# Comparing minibinder variants against a YcxB-like protein

The target was a YcxB-like C-terminal domain-containing protein from Alteromonadales.

Target sequence: MTISYQFTLDKAYLEECFDESLPHSPHQTPKYGFAGSFIGIGMGLIIFTDIGGVAPYIMVGLGILEFISFYYRRPWWLTRQMWSRASNSTVTITLNEDGIESKNPYTESLLEWDQIKEIIHTPKGMLFVNYKGQQTYLSKAFMPADSESYIEKQIAVYKVKITR

Starting minibinder: HHNMTDYEINSAKRDARITELLIEVVALAKRYAEVKNAPDQDEALAAALEARIQAIMIELHDLHIEDIEAEDNGSKYEGDPNQ

Predicted complex (target, then binder):
């Protein structure tokens, strides 16, 4: 049995992908330890030594950059994805006995069922985490009705963690 | 099985290296201050310590950029075009 469907990888899909995956990101807060250490050590070098040059100021800047990078990660990520050549292309998803096949005009890939570590159910879709740490998002809005039960049957023989 | 992904392993390696470099920078800063406050300032040693501190800061910057790039690559939608 094989299930196949299509969707357009437009900005709305990418926004849904980011927003649905965000609560499950490994980085829920800025790296306060990293930022605090860079700012603290850099400021300490500026105040308590006369070590010339720009290096301590760069260190402070890197600590501040961590906060900026974290709070602007949504527009940064969306901009990177919209620059990709597959942006606004039609993606074909095929669910079969081998795994989840994804095809666009430029590439194709296969996420094998035995490579999936965890499946996280989100309000609008499903998030697949492999053993490399990559997260693959599939929106339920475009899935045929049988897709979830098909996926559950295919992973039944593997030790896949299901998170709701 | 360790249940760790490649992303988690590489992230842990970067965090360990960052911590190591931060500890070294503190030690170097202490030595730099000692050299600068000594009655007979060793200009060559002070310059060498400053150069090492600057080299460490460059490596810390590169590790931070790697962290950002790794996070972007780890959060991929299905059908990723630029693999």
């Amino acid at each position: 049995m094989t299930i196949s469907y299509q969707f357009t990888l437009d900005k709305a899909y990418l926004e849904e992908c980011f927003d649905e995956s965000l609560p499950h990101s490994p980085h829920q807060t800025p790296k306060y330890g990293f930022a605090g250490s860079f700012i603290g050590i850099g400021m300490g070098l500026i105040i308590f030594t006369d070590i010339g040059g720009v290096a301590p100021y760069i260190m402070v800047g890197l600590g501040i950059l961590e906060f900026i990078s974290f709070y602007y990660r949504r527009p940064w990520w969306l901009t990177r994805q919209m620059w990709s050549r597959a942006s606004n292309s039609t993606v074909t998803i095929t669910l079969n006995e081998d795994g989840i096949e994804s095809k666009n005009p430029y590439t194709e890939s296969l996420l094998e069922w035995d490579q999936i570590k965890e499946i996280i159910h989100t309000p609008k879709g499903m998030l697949f985490v492999n053993y490399k740490g990559q997260q693959t998002y599939l929106s339920k809005a475009f899935m045929p009705a049988d897709s979830e039960s098909y996926i559950e049957k295919q992973i039944a023989v593997y030790k896949v963690k299901i998170t709701r | 099985h360790h249940n760790m992904t490649d992303y988690e392993i590489n992230s842990a390696k970067r965090d360990a290296r960052i911590t190591e470099l931060l500890i070294e920078v503190v030690a170097l800063a202490k030595r730099y201050a000692e050299v600068k406050n000594a009655p007979d300032q060793d200009e060559a040693l002070a310059a060498a310590l400053e150069a090492r501190i600057q080299a460490i800061m460059i490596e810390l910057h590169d590790l931070h950029i790697e962290d950002i790039e790794a996070e972007d690559n780890g959060s991929k939608y299905e059908g990723d075009p630029n693999q």

All structures and effects on binding described here were predicted by a model, not measured in a laboratory.

## The two ends of the binder

Round 1 tested Y7L, which looked in the model like a worse binder than the starting design, the first incumbent. In binder helix 1, Tyr7 had rested against target Pro26, hydrogen-bonded to His27 and paired backbones with Lys132. The variant could not be placed reliably on the target, perhaps because leucine lacks the aromatic face that suits a proline ring.

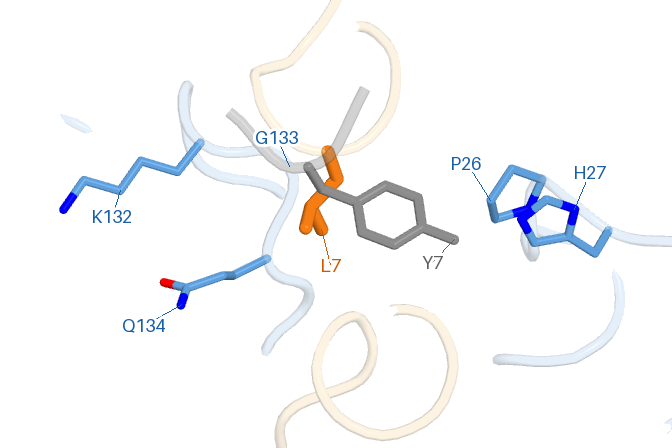
Y7L near target Pro26, His27 and Lys132, with the old side chain gray, the new one orange and target residues blue. In every panel, a dashed line is a polar contact in that particular model; the description keeps to bonds found in a majority of the models.

In round 2, P81L probably left recognition of the target intact, per the model. Pro81, in the binder's C-terminal loop, had only grazed target Thr107, and leucine merely brushed Ser84, apparently burying too little surface to matter.

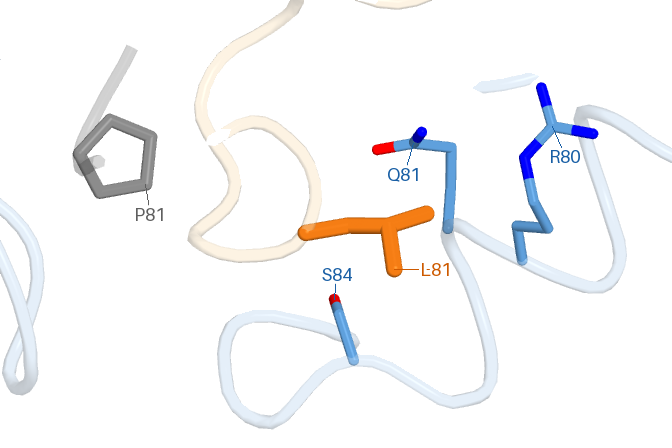
P81L near target Arg80, Gln81 and Ser84, with the old binder overlaid on the new pose.

With N3D in place in round 3, the target was predicted to be engaged about as well as by the incumbent. This N-terminal binder residue kept its backbone hydrogen bond to target Lys117, an interaction that needs no particular side chain. Neither P81L nor N3D was kept.

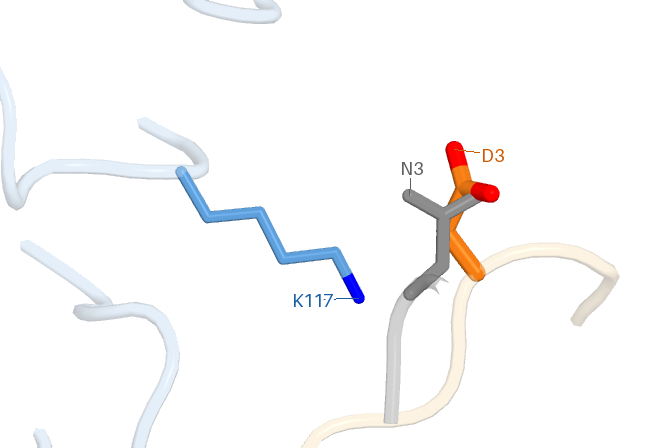
N3D beside target Lys117.

## Along the binder's helices

The L60E variant of round 4 looked like neither a better nor a worse binder in the prediction, and was set aside. Leu60, in binder helix 2, had leaned on target Phe38, and so did glutamate. Its methylene groups may have supplied enough nonpolar contact despite the charged tip.

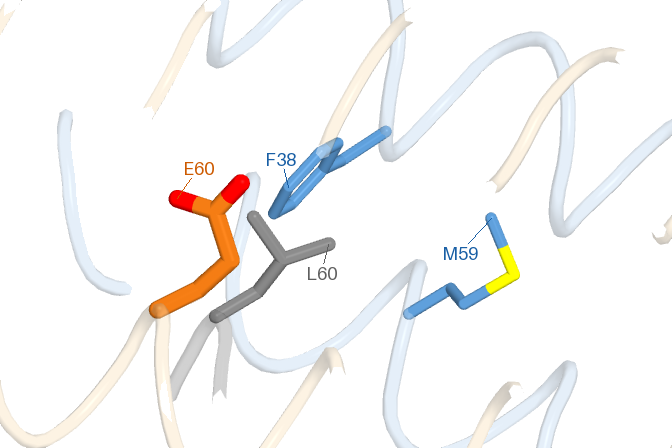
L60E beside target Phe38 and Met59.

Round 5 introduced L22M/E50M, which the model suggested probably impaired recognition. Leu22 in binder helix 1 had nestled against target Phe38 and Ile41, while Glu50 in helix 2 had skimmed target Gly52 and Gly53. No dependable pose emerged, and the pair was dropped. Flexible methionine may have fitted the nonpolar patch less well than leucine, but neither mutation was tested alone.

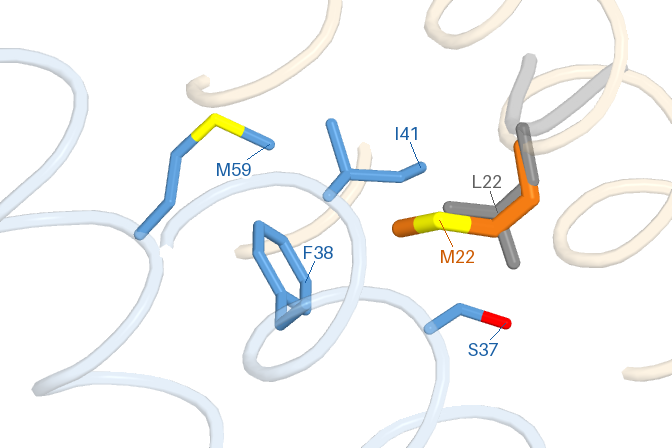
L22M among target Ser37, Phe38, Ile41 and Met59.

With K36N in round 6, modelled engagement was worse than the incumbent's. Lys36, in binder helix 1, had made no consistent target contact, yet the variant's placement became uncertain. These contacts did not explain the result, and lysine stayed.

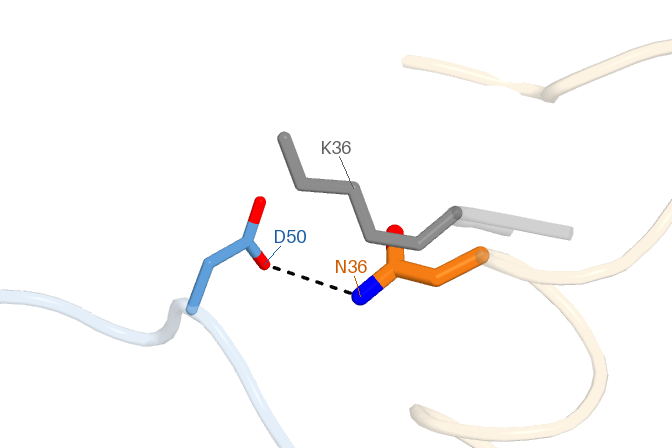
K36N near target Asp50.

## The C-terminal loop and the target's sheet

Round 7's E78G variant looked, by prediction, no better or worse than the incumbent. Binder Glu78 had touched target Ile93 and Leu138, hydrogen-bonded to Ser102 and paired backbones with Tyr137. Glycine made only a backbone hydrogen bond to Ser102. Glutamate thus seemed to contribute little overall, possibly because holding a charge among nonpolar residues offset its contacts.

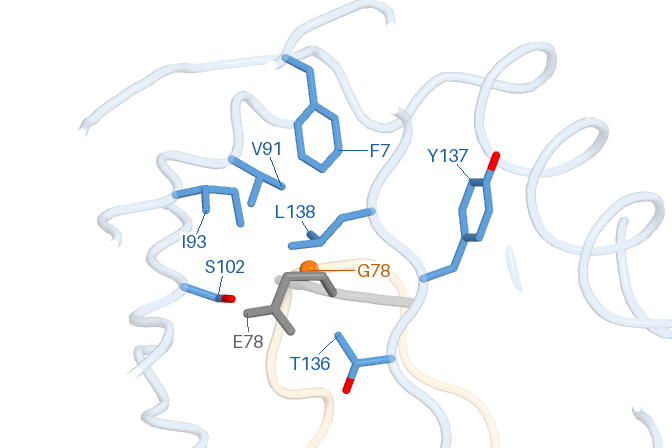
E78G near target Ile93, Ser102, Tyr137 and Leu138.

Per the model, P81D in round 8 probably left recognition unchanged. Where proline had scarcely reached the target, binder Asp81 formed a salt bridge with target Arg85, while binder Asp6 lost its packing against target Lys132. Water competes for surface charges, which may explain why the new pair brought no net gain. Neither E78G nor P81D was carried forward.

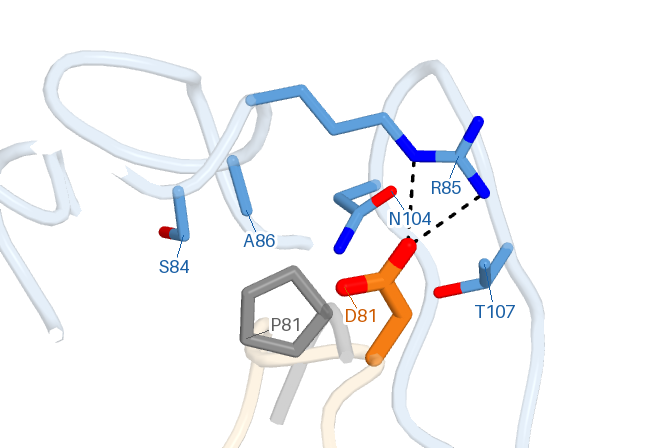
P81D near target Ser84, Arg85, Ala86 and Thr107.

## Helix 2 beside target Ile51

With I53K in round 9, the target was predicted to be engaged less well than by the incumbent, which stayed in place. Binder Ile53 had lightly touched target Ile51, and the variant had no trustworthy pose. So faint a contact explains little, although charged lysine may have been unwelcome in a nonpolar setting.

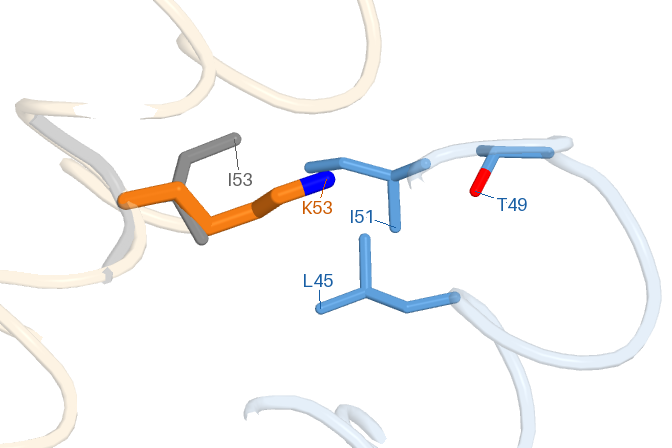
I53K near target Leu45, Thr49 and Ile51, with the variant overlaid on the earlier design's pose.

## The target's sheet and Arg80

In round 10, the E78W variant looked like a better binder in the model and became the incumbent. The binder gave up glutamate's hydrogen bonds, but Trp78 kept contact with target Ile93 and Leu138 and also lay against Ile100, Ser102, Leu111 and Thr136. Together with the neutral glycine result, this suggested a largely hydrophobic pocket that glutamate had used poorly and a broad indole ring could fill. A position that tolerates losing its side chain can still reward a different one.

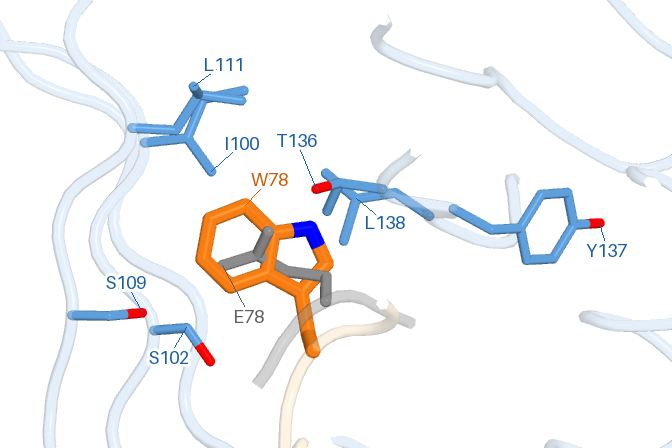
E78W among target Ile100, Ser102, Leu111, Thr136 and Leu138.

Round 11 added D72S, which according to the model probably enhanced recognition greatly, and it was kept. Near the end of binder helix 2, Asp72 had formed a salt bridge with target Arg80. Serine hydrogen-bonded to that arginine through both side chain and backbone. Farther away, binder Leu22 gained contacts with target Phe34 and Ser37, and binder Val25 with target Ile41, although binder Tyr77 lost target Cys17. The smaller, neutral residue may have let the helices settle more favorably.

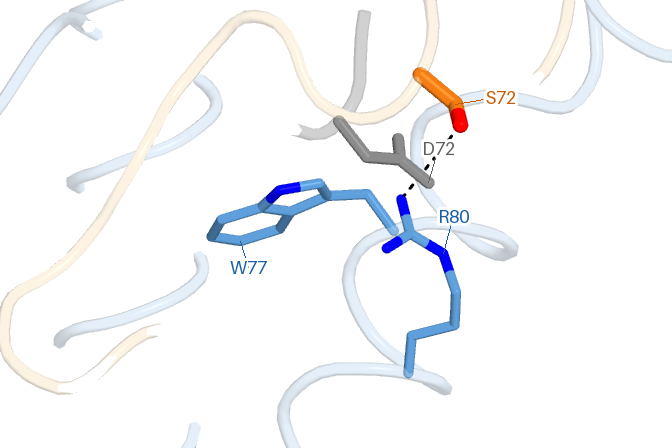
D72S beside target Trp77 and Arg80.

## Helix 1 and the start of the C-terminal loop

With K36Y in round 12, predicted engagement was far worse than the incumbent's, and the mutation was discarded. By now binder Lys36 formed a salt bridge with target Asp50, whereas the tyrosine variant could not be positioned with confidence. Both tyrosine and the earlier asparagine removed the positive charge, suggesting that it mattered even before the bridge appeared consistently.

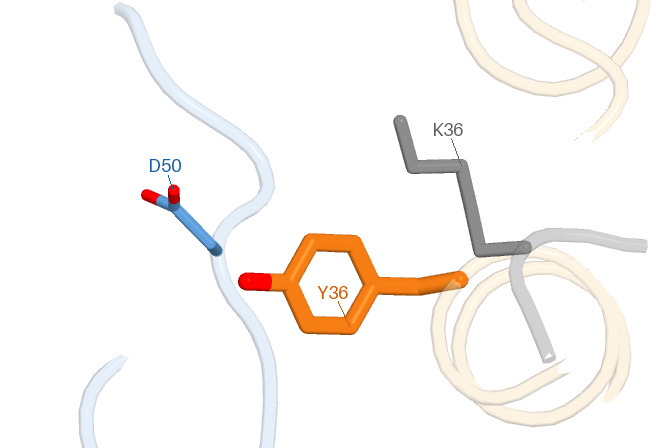
K36Y beside target Asp50.

The S75L variant of round 13 looked like a better binder in the prediction and took over as incumbent. Binder Ser75, just after helix 2, had hydrogen-bonded to target Ser21. Leucine kept a backbone hydrogen bond to target Trp77 and tucked against Cys17, Phe18, Ser21, Trp77 and Gln135. Neighboring binder Gly74 also regained backbone pairing with target Gln135. Filling this partly aromatic recess plausibly outweighed the lost hydroxyl.

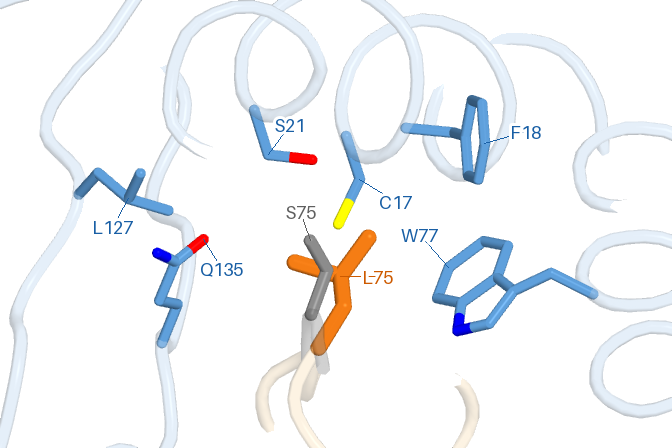
S75L among target Cys17, Phe18, Ser21, Trp77 and Gln135.

In round 14, D15M probably impaired recognition severely, per the model, and was rejected. Asp15 in binder helix 1 had formed a salt bridge with target Lys31 and rested against Phe34. Methionine hardly reached either, and farther along the helix, binder Val25 and Tyr32 lost contact with target Ile41 and Thr49, respectively. The charge pair may have helped hold the whole helix in position.

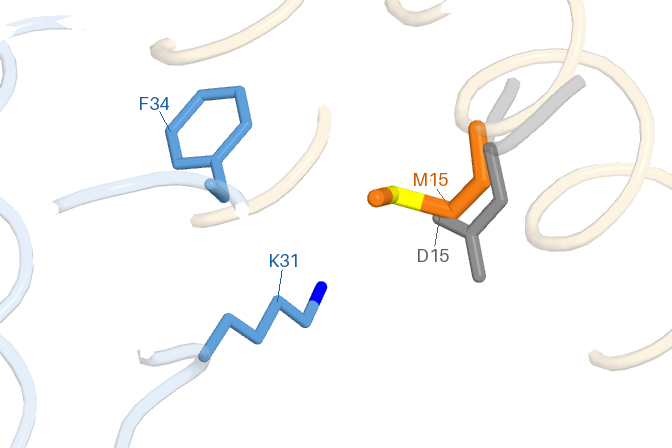
D15M beside target Lys31 and Phe34.

## Helix 2 from target Ile51 to Met59

With E50S/M57A in round 15, the target was predicted to be engaged better than by the incumbent, and both mutations were kept. Binder Ser50 retained glutamate's contact with target Ile51 but not its hydrogen bond to the Gly52 backbone. Binder Met57 had touched target Leu45, Ala55, Pro56 and Met59, whereas alanine met Ala55, Ile58 and Met59. Between the mutations, binder Gln54 gained contact with target Gly53 and hydrogen bonds to the backbone of Val54 and Ala55. Smaller side chains may have allowed a closer approach, though neither mutation could be credited separately.

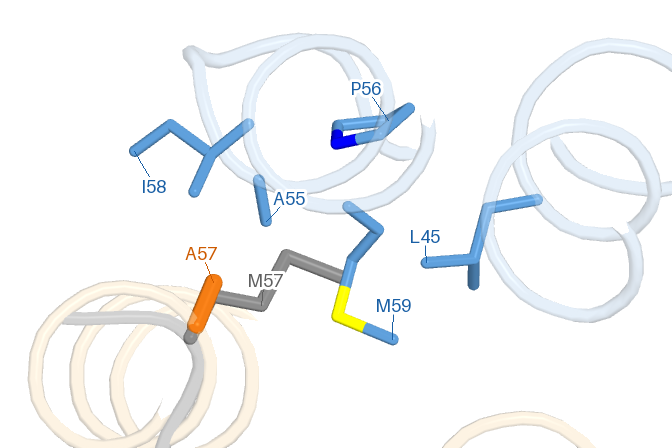
M57A among target Leu45, Ala55, Pro56, Ile58 and Met59.

## The whole interface

The best design carried E50S/M57A/D72S/S75L/E78W and was predicted to bind far better than the start.

Final sequence: HHNMTDYEINSAKRDARITELLIEVVALAKRYAEVKNAPDQDEALAAALSARIQAIAIELHDLHIEDIEAESNGLKYWGDPNQ

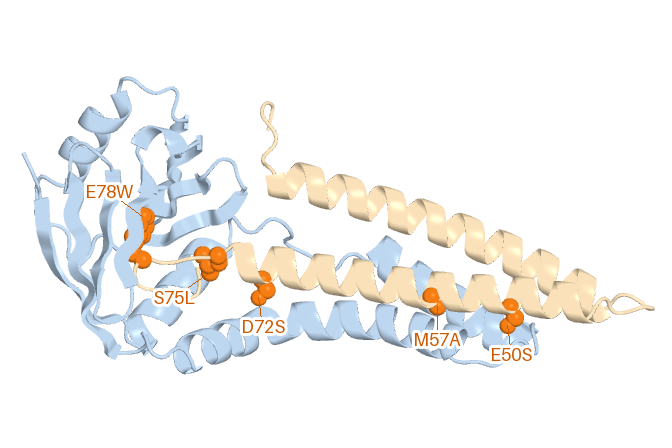
The final complex, with the target pale blue, the binder pale orange and side chains that differ from the start as orange spheres.

Against this target, the predictions favor a binder loop that pairs its backbone with target Gln135 and Tyr137 and supplies hydrophobic anchors: leucine at position 75 and a large aromatic at 78. On helix 1, they favor keeping Tyr7 against target Pro26, an acidic residue at 15 for target Lys31 and a basic one at 36 for target Asp50. Binder Leu22 covered the patch around target Phe38 and Ile41, though its role was never isolated. On helix 2, they favor serine at 72 beside target Arg80 and, taken together, small residues at 50 and 57.

The predictions argue against removing the binder's charges at 15 and 36, replacing Tyr7 with leucine or putting lysine at 53. The mutations tried at binder positions 3, 60 and 81 made little computed difference, even when one added a salt bridge.